The target is phosphoribosylpyrophosphate synthetase from Fulvivirga: MAIHNLKPMSEVMEDLKNEGYATDFNFRNNELHNDDNGKVFKPAEVTVKEEYRFEGETNPGDSNILYVIETTSGDKGILINAYGADADVDLEEFLKGAQHEDHEYKS

The starting binder is a nanobody, numbered sequentially: EVQLVESGGGLVQPGGSLRLSCAASGRTFGLIVMAWYRQAPGKGRELVAGIRLLGSTKYADSVKGRFTISRDNAKNTLYLQMNSLRPEDTAVYYCAAQLAGRRNGGISDEDGYNYWGQGTLVTVSS

The predicted pose of the binder on its target:
Amino acid sequence: MAIHNLKPMSEVMEDLKNEGYATDFNFRNNELHNDDNGKVFKPAEVTVKEEYRFEGETNPGDSNILYVIETTSGDKGILINAYGADADVDLEEFLKGAQHEDHEYKS
Amino acid sequence: EVQLVESGGGLVQPGGSLRLSCAASGRTFGLIVMAWYRQAPGKGRELVAGIRLLGSTKYADSVKGRFTISRDNAKNTLYLQMNSLRPEDTAVYYCAAQLAGRRNGGISDEDGYNYWGQGTLVTVSS
Repeated sequence: MAIHNLKPMSEVMEDLKNEGYATDFNFRNNELHNDDNGKVFKPAEVTVKEEYRFEGETNPGDSNILYVIETTSGDKGILINAYGADADVDLEEFLKGAQHEDHEYKS
Repeated sequence: EVQLVESGGGLVQPGGSLRLSCAASGRTFGLIVMAWYRQAPGKGRELVAGIRLLGSTKYADSVKGRFTISRDNAKNTLYLQMNSLRPEDTAVYYCAAQLAGRRNGGISDEDGYNYWGQGTLVTVSS
């Protein structure tokens, strides 16, 4: 269950950008893309540092998950997926193969 | 639902400037890509410029150096500054957006845009 409802997503994104997470990655064709530099990543090249869940104002289908990502090439950025029925299940499967940092307990 | 409403179109002389705006309302979380498309009379719709959530951009070659796309994520508003306008820029300009989810395309993937505005007419003529 998401516990990160303290800030709007736009504020979280700005904070992350100021911390160096300035790439918005795009997932397609079962690969993670940085379209700014043309790099493409497999799961083993991806580390999920944190994830944030945001709820929409009007519908359950409005929820999104923001993933904070670093790659082995040093690219730092974010990736957004829908939550629930609109979720990209191929992306979820991709991220199962990625590395996940242990979070210090924050809740 | 997301609703996109364009404004700022009009008649302008060659060499002039216009600034288009697109206000997004409703379910605006997760608008991961926003873009301007245009359609000239008798032609297909084409990408003019697109911008991703964190600010990376792509422009059609025909407008590069003359047009600037920007977005204000706090206001959910997309802009297009059009300078050095030419008669061939005459078209209906459409705002479009991609939501996060199953059909995440890149900026150039027209089928990835879930929502479209009704368009605003730009006429460049003497």

Every structure and binding outcome described here is computed, not measured.

## Variant 1: G30I/R103Y

The binder's G30, in CDR1, only grazes target N64, and its R103, in CDR3, has no steady contact. G30I/R103Y is predicted to strengthen binding and becomes the parent sequence.

I30 packs against target M9, N64 and I80, while Y103 finds no lasting partner. Covering a hydrophobic patch with isoleucine is a plausible reason, though neither change is tested alone.

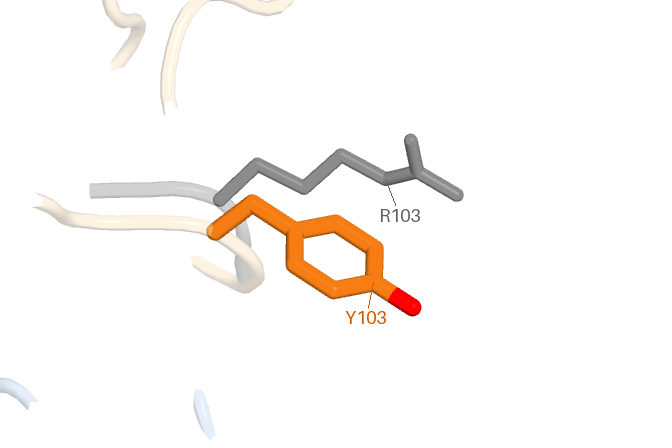
R103Y, with the old side chain gray and the new one orange; target residues, blue in other close-ups, are too distant to appear. The close-ups each come from a single predicted structure, whose polar contacts are dashed; only those that persist from model to model count as bonds in the text.

## Variant 2: G105T

G105T replaces a CDR3 glycine whose backbone hydrogen-bonds to target N26. Predicted binding is about the same, so the parent sequence stays.

T105 only brushes target N26 and R28. New packing elsewhere, against target I80 and D88, may offset the lost bond.

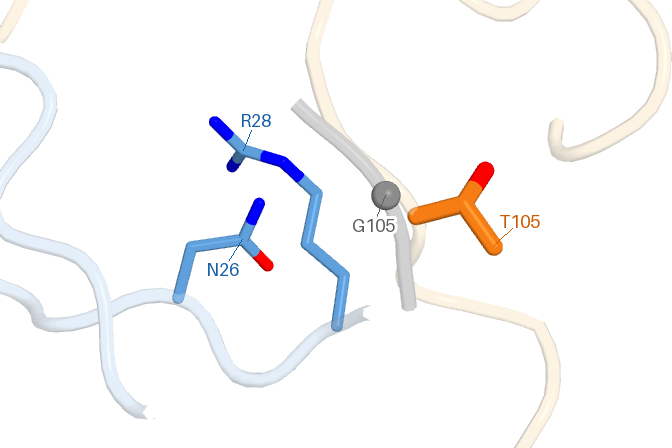
G105T beside target N26 and R28.

## Variant 3: R52T

R52T shortens a CDR2 arginine that forms salt bridges with target D24 and D35 and bonds to the D24 backbone. The variant is expected to be a weaker binder and is dropped.

T52 still hydrogen-bonds to target D24, but the salt bridges vanish, as does binder L53's backbone bond to D24. In this pose, the acidic patch probably suits a positive charge better.

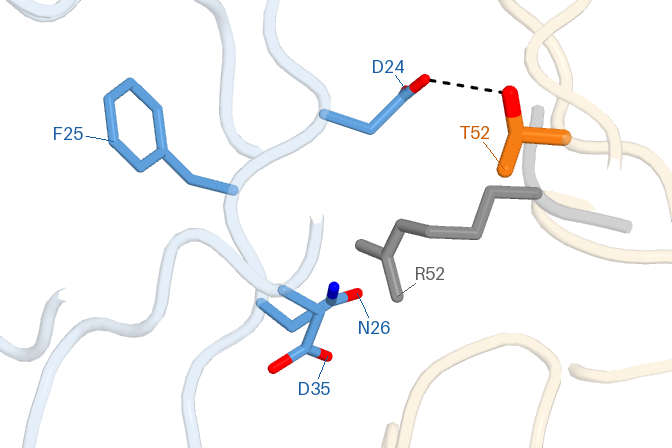
R52T with target D24, F25, N26 and D35.

## Variant 4: I32L

I32L alters a CDR1 residue with no steady target contact in the parent sequence. The result is a predicted gain, and the change is carried forward.

L32 has no steady contact either, but the pose shifts. Binder I30 trades target N64 and I80 for S10, L31 reaches target M9, and R27 bonds to the backbone of target G61. The benefit seems indirect, perhaps arising from how the loop sits.

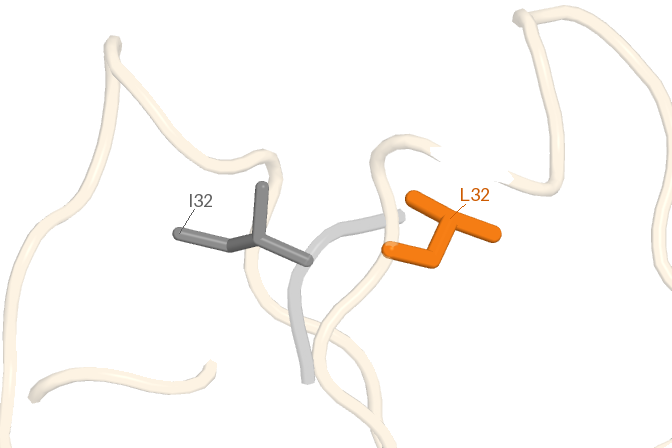
I32L, with the old binder laid onto the new pose and no target residue near enough to draw.

## Variant 5: T28S/E110I

T28 in CDR1 hydrogen-bonds to target D62, while E110 in CDR3 has no stable partner. T28S/E110I leaves predicted binding essentially unchanged and is not kept.

S28 bonds to target D62 through its backbone, and I110 makes no steady contact, suggesting that neither original side chain is essential.

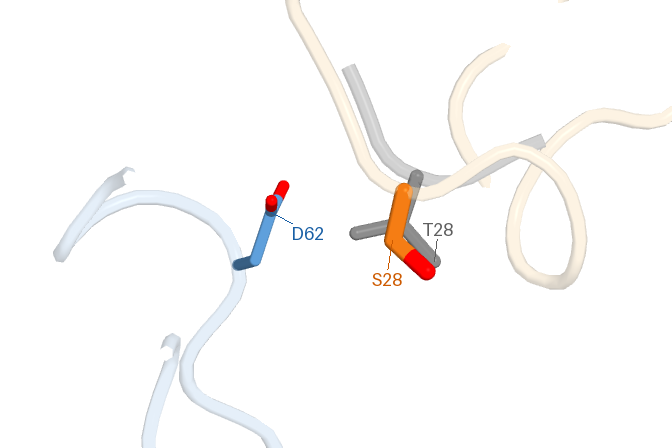
T28S next to target D62.

## Variant 6: T28S/R52T/R102K

This variant combines two earlier changes with R102K in CDR3. T28 bonds to target D62, R52 pairs with target D24 and D35, and R102 bonds to target G61, S63 and N64 while touching A82. The combination is expected to be a stronger binder and becomes the parent sequence.

S28 and T52 hydrogen-bond to target D62 and D24 respectively, while K102 only skims target A82 and D86. Binder L54 regains a backbone bond to target D24, and L31 and A100 add packing. R52T alone was a predicted loss, so its effect may depend on the accompanying changes or the shifted pose.

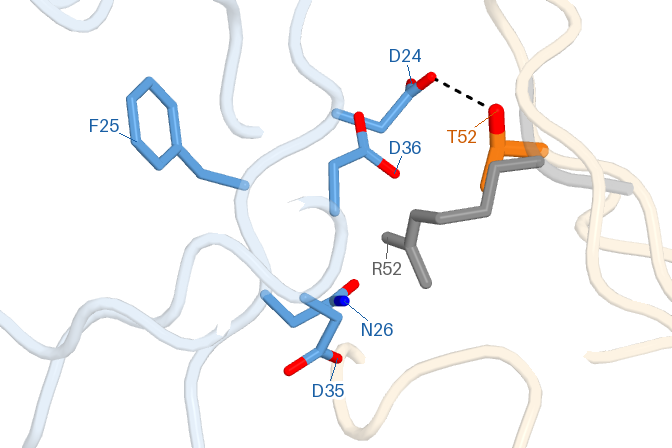
R52T among target D24, N26, D35 and D36.

## Variant 7: G26L/L31Y

In CDR1, G26 lightly touches target N59, and L31 rests against target M9 and D62. G26L/L31Y brings a large predicted loss and is discarded.

No reliable pose emerges, so contacts cannot explain the result. Crowding by tyrosine and loss of glycine's flexibility are both possible.

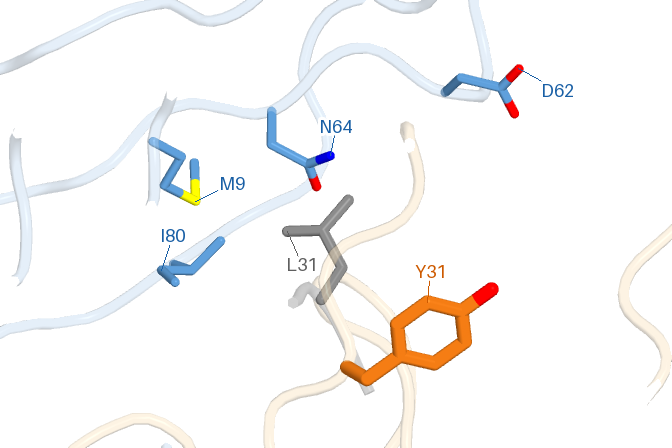
L31Y with target M9, D62, N64 and I80.

## Variant 8: R27F/L31F/L99H

Binder R27 forms a salt bridge with target D62 and touches N59, L31 meets target M9 and D62, and L99 in CDR3 grazes D62. R27F/L31F/L99H is predicted to weaken binding greatly, and the parent sequence stays.

F31 reaches target M9, F54, N64 and I80, and H99 bonds to target N64. However, F27 cannot form the salt bridge, and binder N104 and G105 lose their backbone bonds to the target strand at F27 and R28. Added packing apparently cannot replace these polar links.

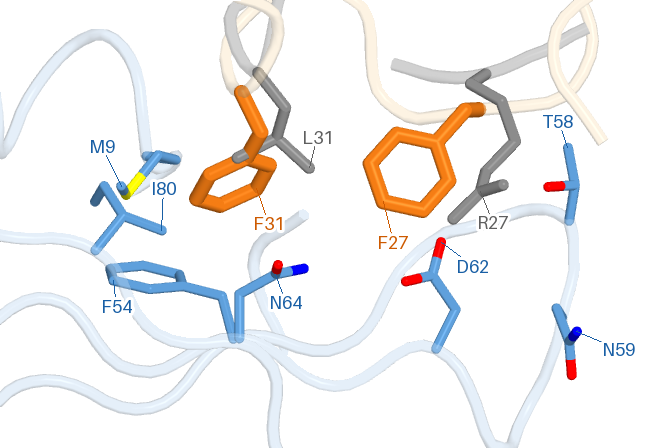
L31F and R27F near target M9, F54, N59, D62, N64 and I80.

## Variant 9: L31F/T52R/L53I

Binder L31 touches target M9 and D62, T52 bonds to target D24, and L53 lies against target M13. L31F/T52R/L53I is expected to be a much weaker binder and is set aside.

R52 forms salt bridges with target D24 and D36, F31 meets target M9 and N64, and I53 adds target D24 and I80. Yet the pose shifts, costing binder L54 its backbone bond to D24. The new side chains may fit only at their neighbors' expense.

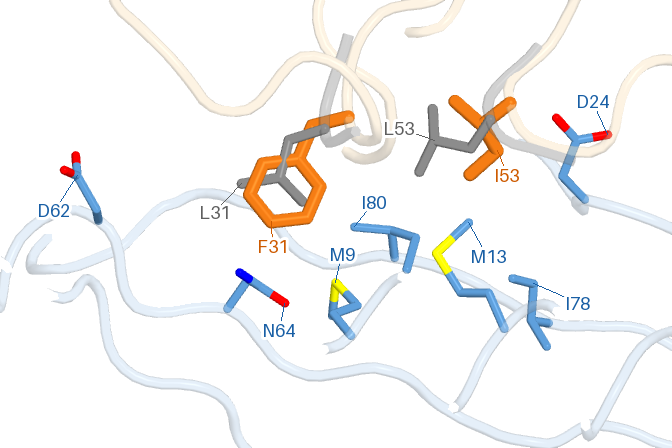
L53I and L31F with target M9, M13, D24, D62, N64 and I80.

## Variant 10: N104T

N104T alters a CDR3 asparagine that packs against target F27, pairs with it backbone to backbone, and bonds to the backbone of target I80. The outcome is a predicted loss, so N104 stays.

T104 still touches and bonds to target F27, but the I80 bond disappears, along with binder G105's bond to target R28. Asparagine's amide likely holds this loop against the target strands.

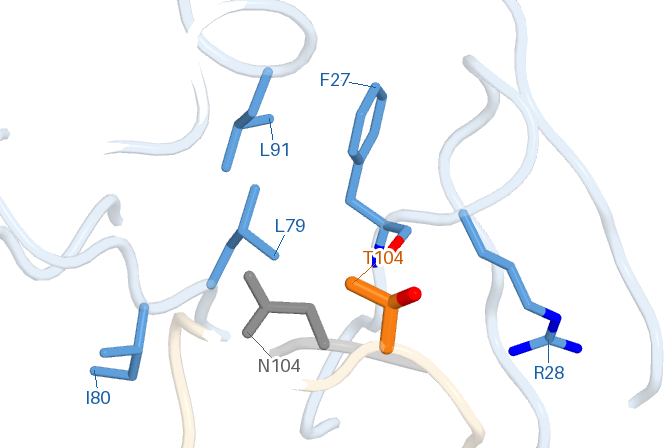
N104T beside target F27, R28, L79, I80 and L91.

## Variant 11: L53F

L53F enlarges the CDR2 leucine resting on target M13. This single change is predicted to weaken binding sharply and is rejected.

F53 leaves target M13 for D24 and I80, and CDR3 loses its backbone bonds to target F27 and R28. The ring may be too bulky for leucine's place, disturbing another loop as it settles elsewhere.

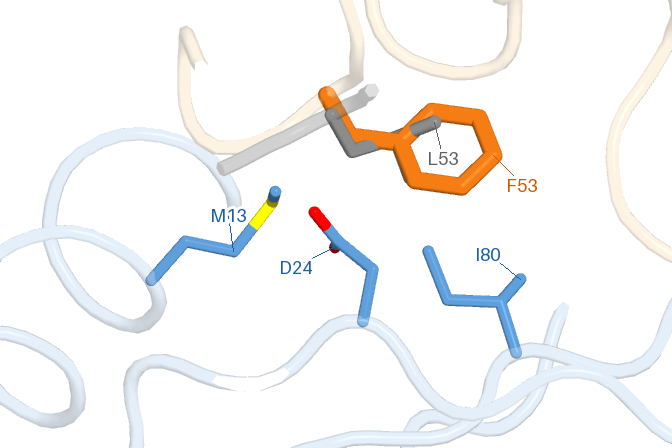
L53F with target M13, D24 and I80.

## Variant 12: I30P/G101A

Binder I30 packs against target M9 and S10, while G101 in CDR3 skims target I80, N81 and A82. A large predicted loss follows from I30P/G101A, and neither change is kept.

P30 retains only target S10, A101 presses against target N81 and A82, and the CDR3 bonds to target F27 and R28 break. Both changes restrict the backbone, so either could distort the fit.

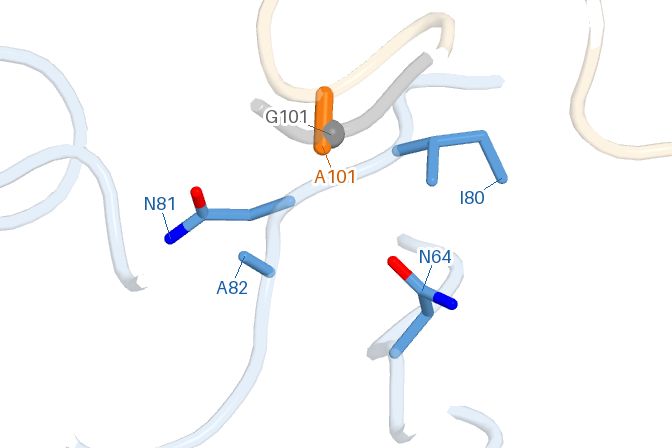
G101A near target N64, I80, N81 and A82.

## Variant 13: R27M/G101R/N104V

Binder R27 pairs with target D62, G101 grazes target I80 through A82, and N104 bonds to target F27 and I80. R27M/G101R/N104V is expected to be a far weaker binder and is dropped.

In a shifted pose, M27 has no steady contact, R101 touches target A82, and V104 touches target N26. Removing polar anchors from two loops is a likely cause.

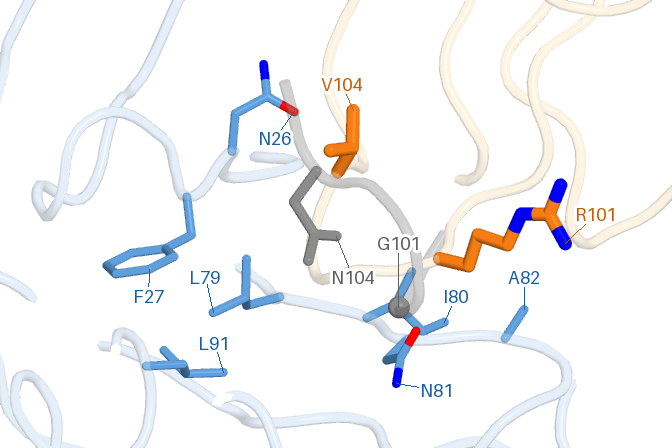
N104V and G101R with target N26, F27, I80, N81 and A82.

## Variant 14: G26E/T52Y/K102Y

Binder G26 brushes target N59, T52 bonds to target D24, and K102 lightly contacts target A82 and D86. G26E/T52Y/K102Y gives a large predicted loss, leaving the parent sequence in place.

Y52 bonds to target D35, Y102 packs against target F27, R28 and D88, and E26 finds no partner. The pose moves, and binder R27 and S28 lose their bonds to target D62. Accommodating the tyrosines may pull CDR1 away.

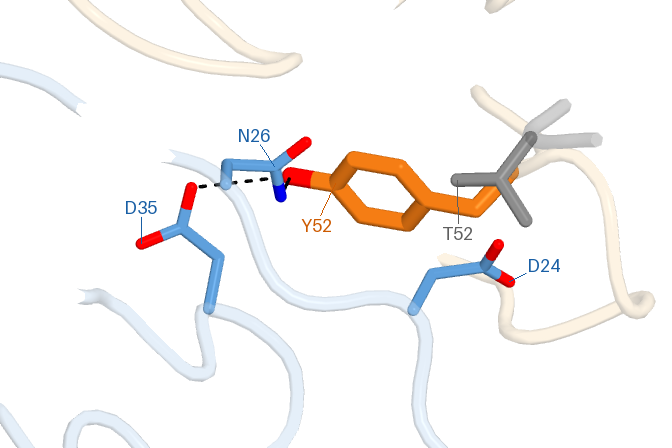
T52Y beside target D24, N26 and D35.

## Variant 15: S28T/N104D

Binder S28 bonds to target D62, and N104 to the backbones of target F27 and I80. S28T/N104D is predicted to weaken binding severely and is not adopted.

T28 adds a bond to target D62, but D104 merely grazes target R28, and binder G105 loses its bond there. Aspartate matches asparagine in size, yet its charged side chain cannot donate a hydrogen bond, which may explain the loss.

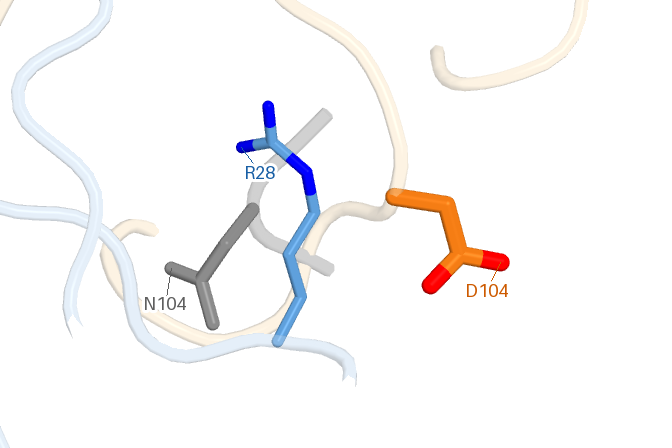
N104D near target R28, with the old binder laid onto the new pose.

## Variant 16: R27K/N104Q

R27K/N104Q makes conservative changes to the arginine paired with target D62 and the asparagine bonded to target F27 and I80. The predicted loss is large, so both originals stay.

K27 keeps the salt bridge, but the pose shifts and Q104 only skims target N26, F27 and R28. An amide alone seems insufficient, as glutamine may be too long for the same bonds.

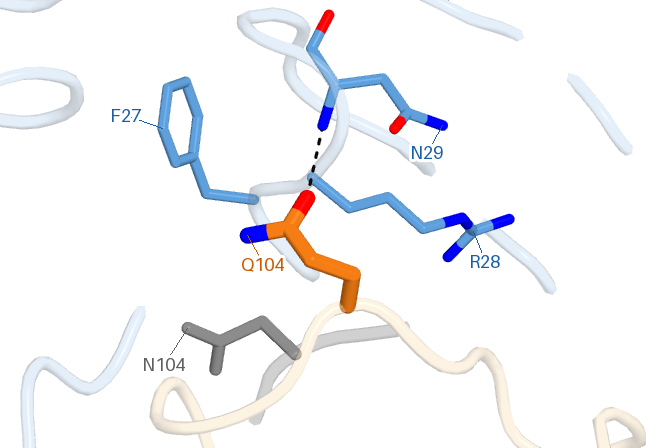
N104Q with target F27, R28 and N29, the old binder laid onto the new pose.

## Variant 17: L53I/L54F

Both CDR2 leucines touch target M13, and L54 also packs against target A22, D24 and I78, its backbone bonding to K17 and D24. L53I/L54F is expected to be a much weaker binder and is discarded.

I53 adds target I80, and F54 spreads onto target K17, Y21 and T23. However, the bond to K17 is lost, as are CDR3's bonds to target F27 and R28. Reshaping CDR2 may lever CDR3 out of position.

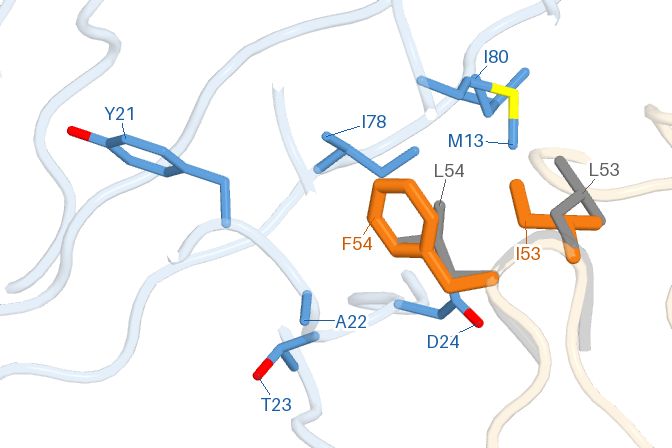
L54F and L53I among target M13, Y21, A22, T23, D24, I78 and I80.

## What the predictions favor

The best design is variant 6, which carries T28S/G30I/I32L/R52T/R102K/R103Y relative to the start. It is expected to be a far stronger binder than the starting nanobody, with moderate confidence in its modelled interface.

Its sequence is: EVQLVESGGGLVQPGGSLRLSCAASGRSFILLVMAWYRQAPGKGRELVAGITLLGSTKYADSVKGRFTISRDNAKNTLYLQMNSLRPEDTAVYYCAAQLAGKYNGGISDEDGYNYWGQGTLVTVSS

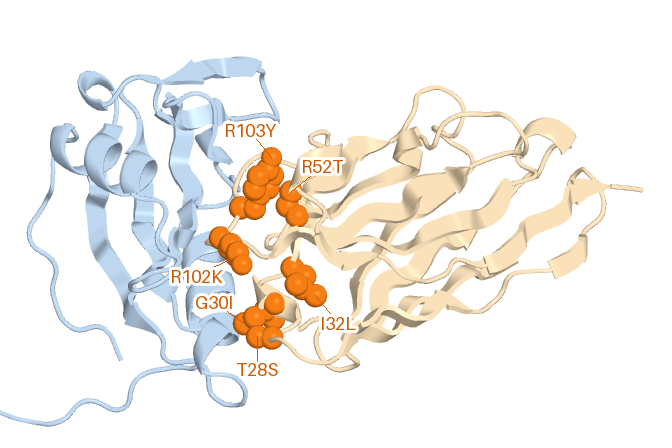
The final complex, with the target pale blue, the binder pale orange and side chains that differ from the start as orange spheres.

The predictions favor aliphatic side chains on the target's hydrophobic surface: binder I30 and L31 against target M9, and L53 and L54 against target M13. Leucine at binder position 32 appears to help indirectly. Polar residues meet the acidic sites, with R27 and S28 at target D62, T52 at target D24, and S56 at target D36.

In CDR3, they favor asparagine at 104, which together with G105 ties the loop to target F27, R28 and I80. Every variant replacing it is a predicted loss. They also argue against an aromatic ring at binder position 53 and, on the evidence of combined changes only, at 31 and 54. Above all, they disfavor extra packing that costs CDR3 its backbone bonds or CDR1 its hold on target D62.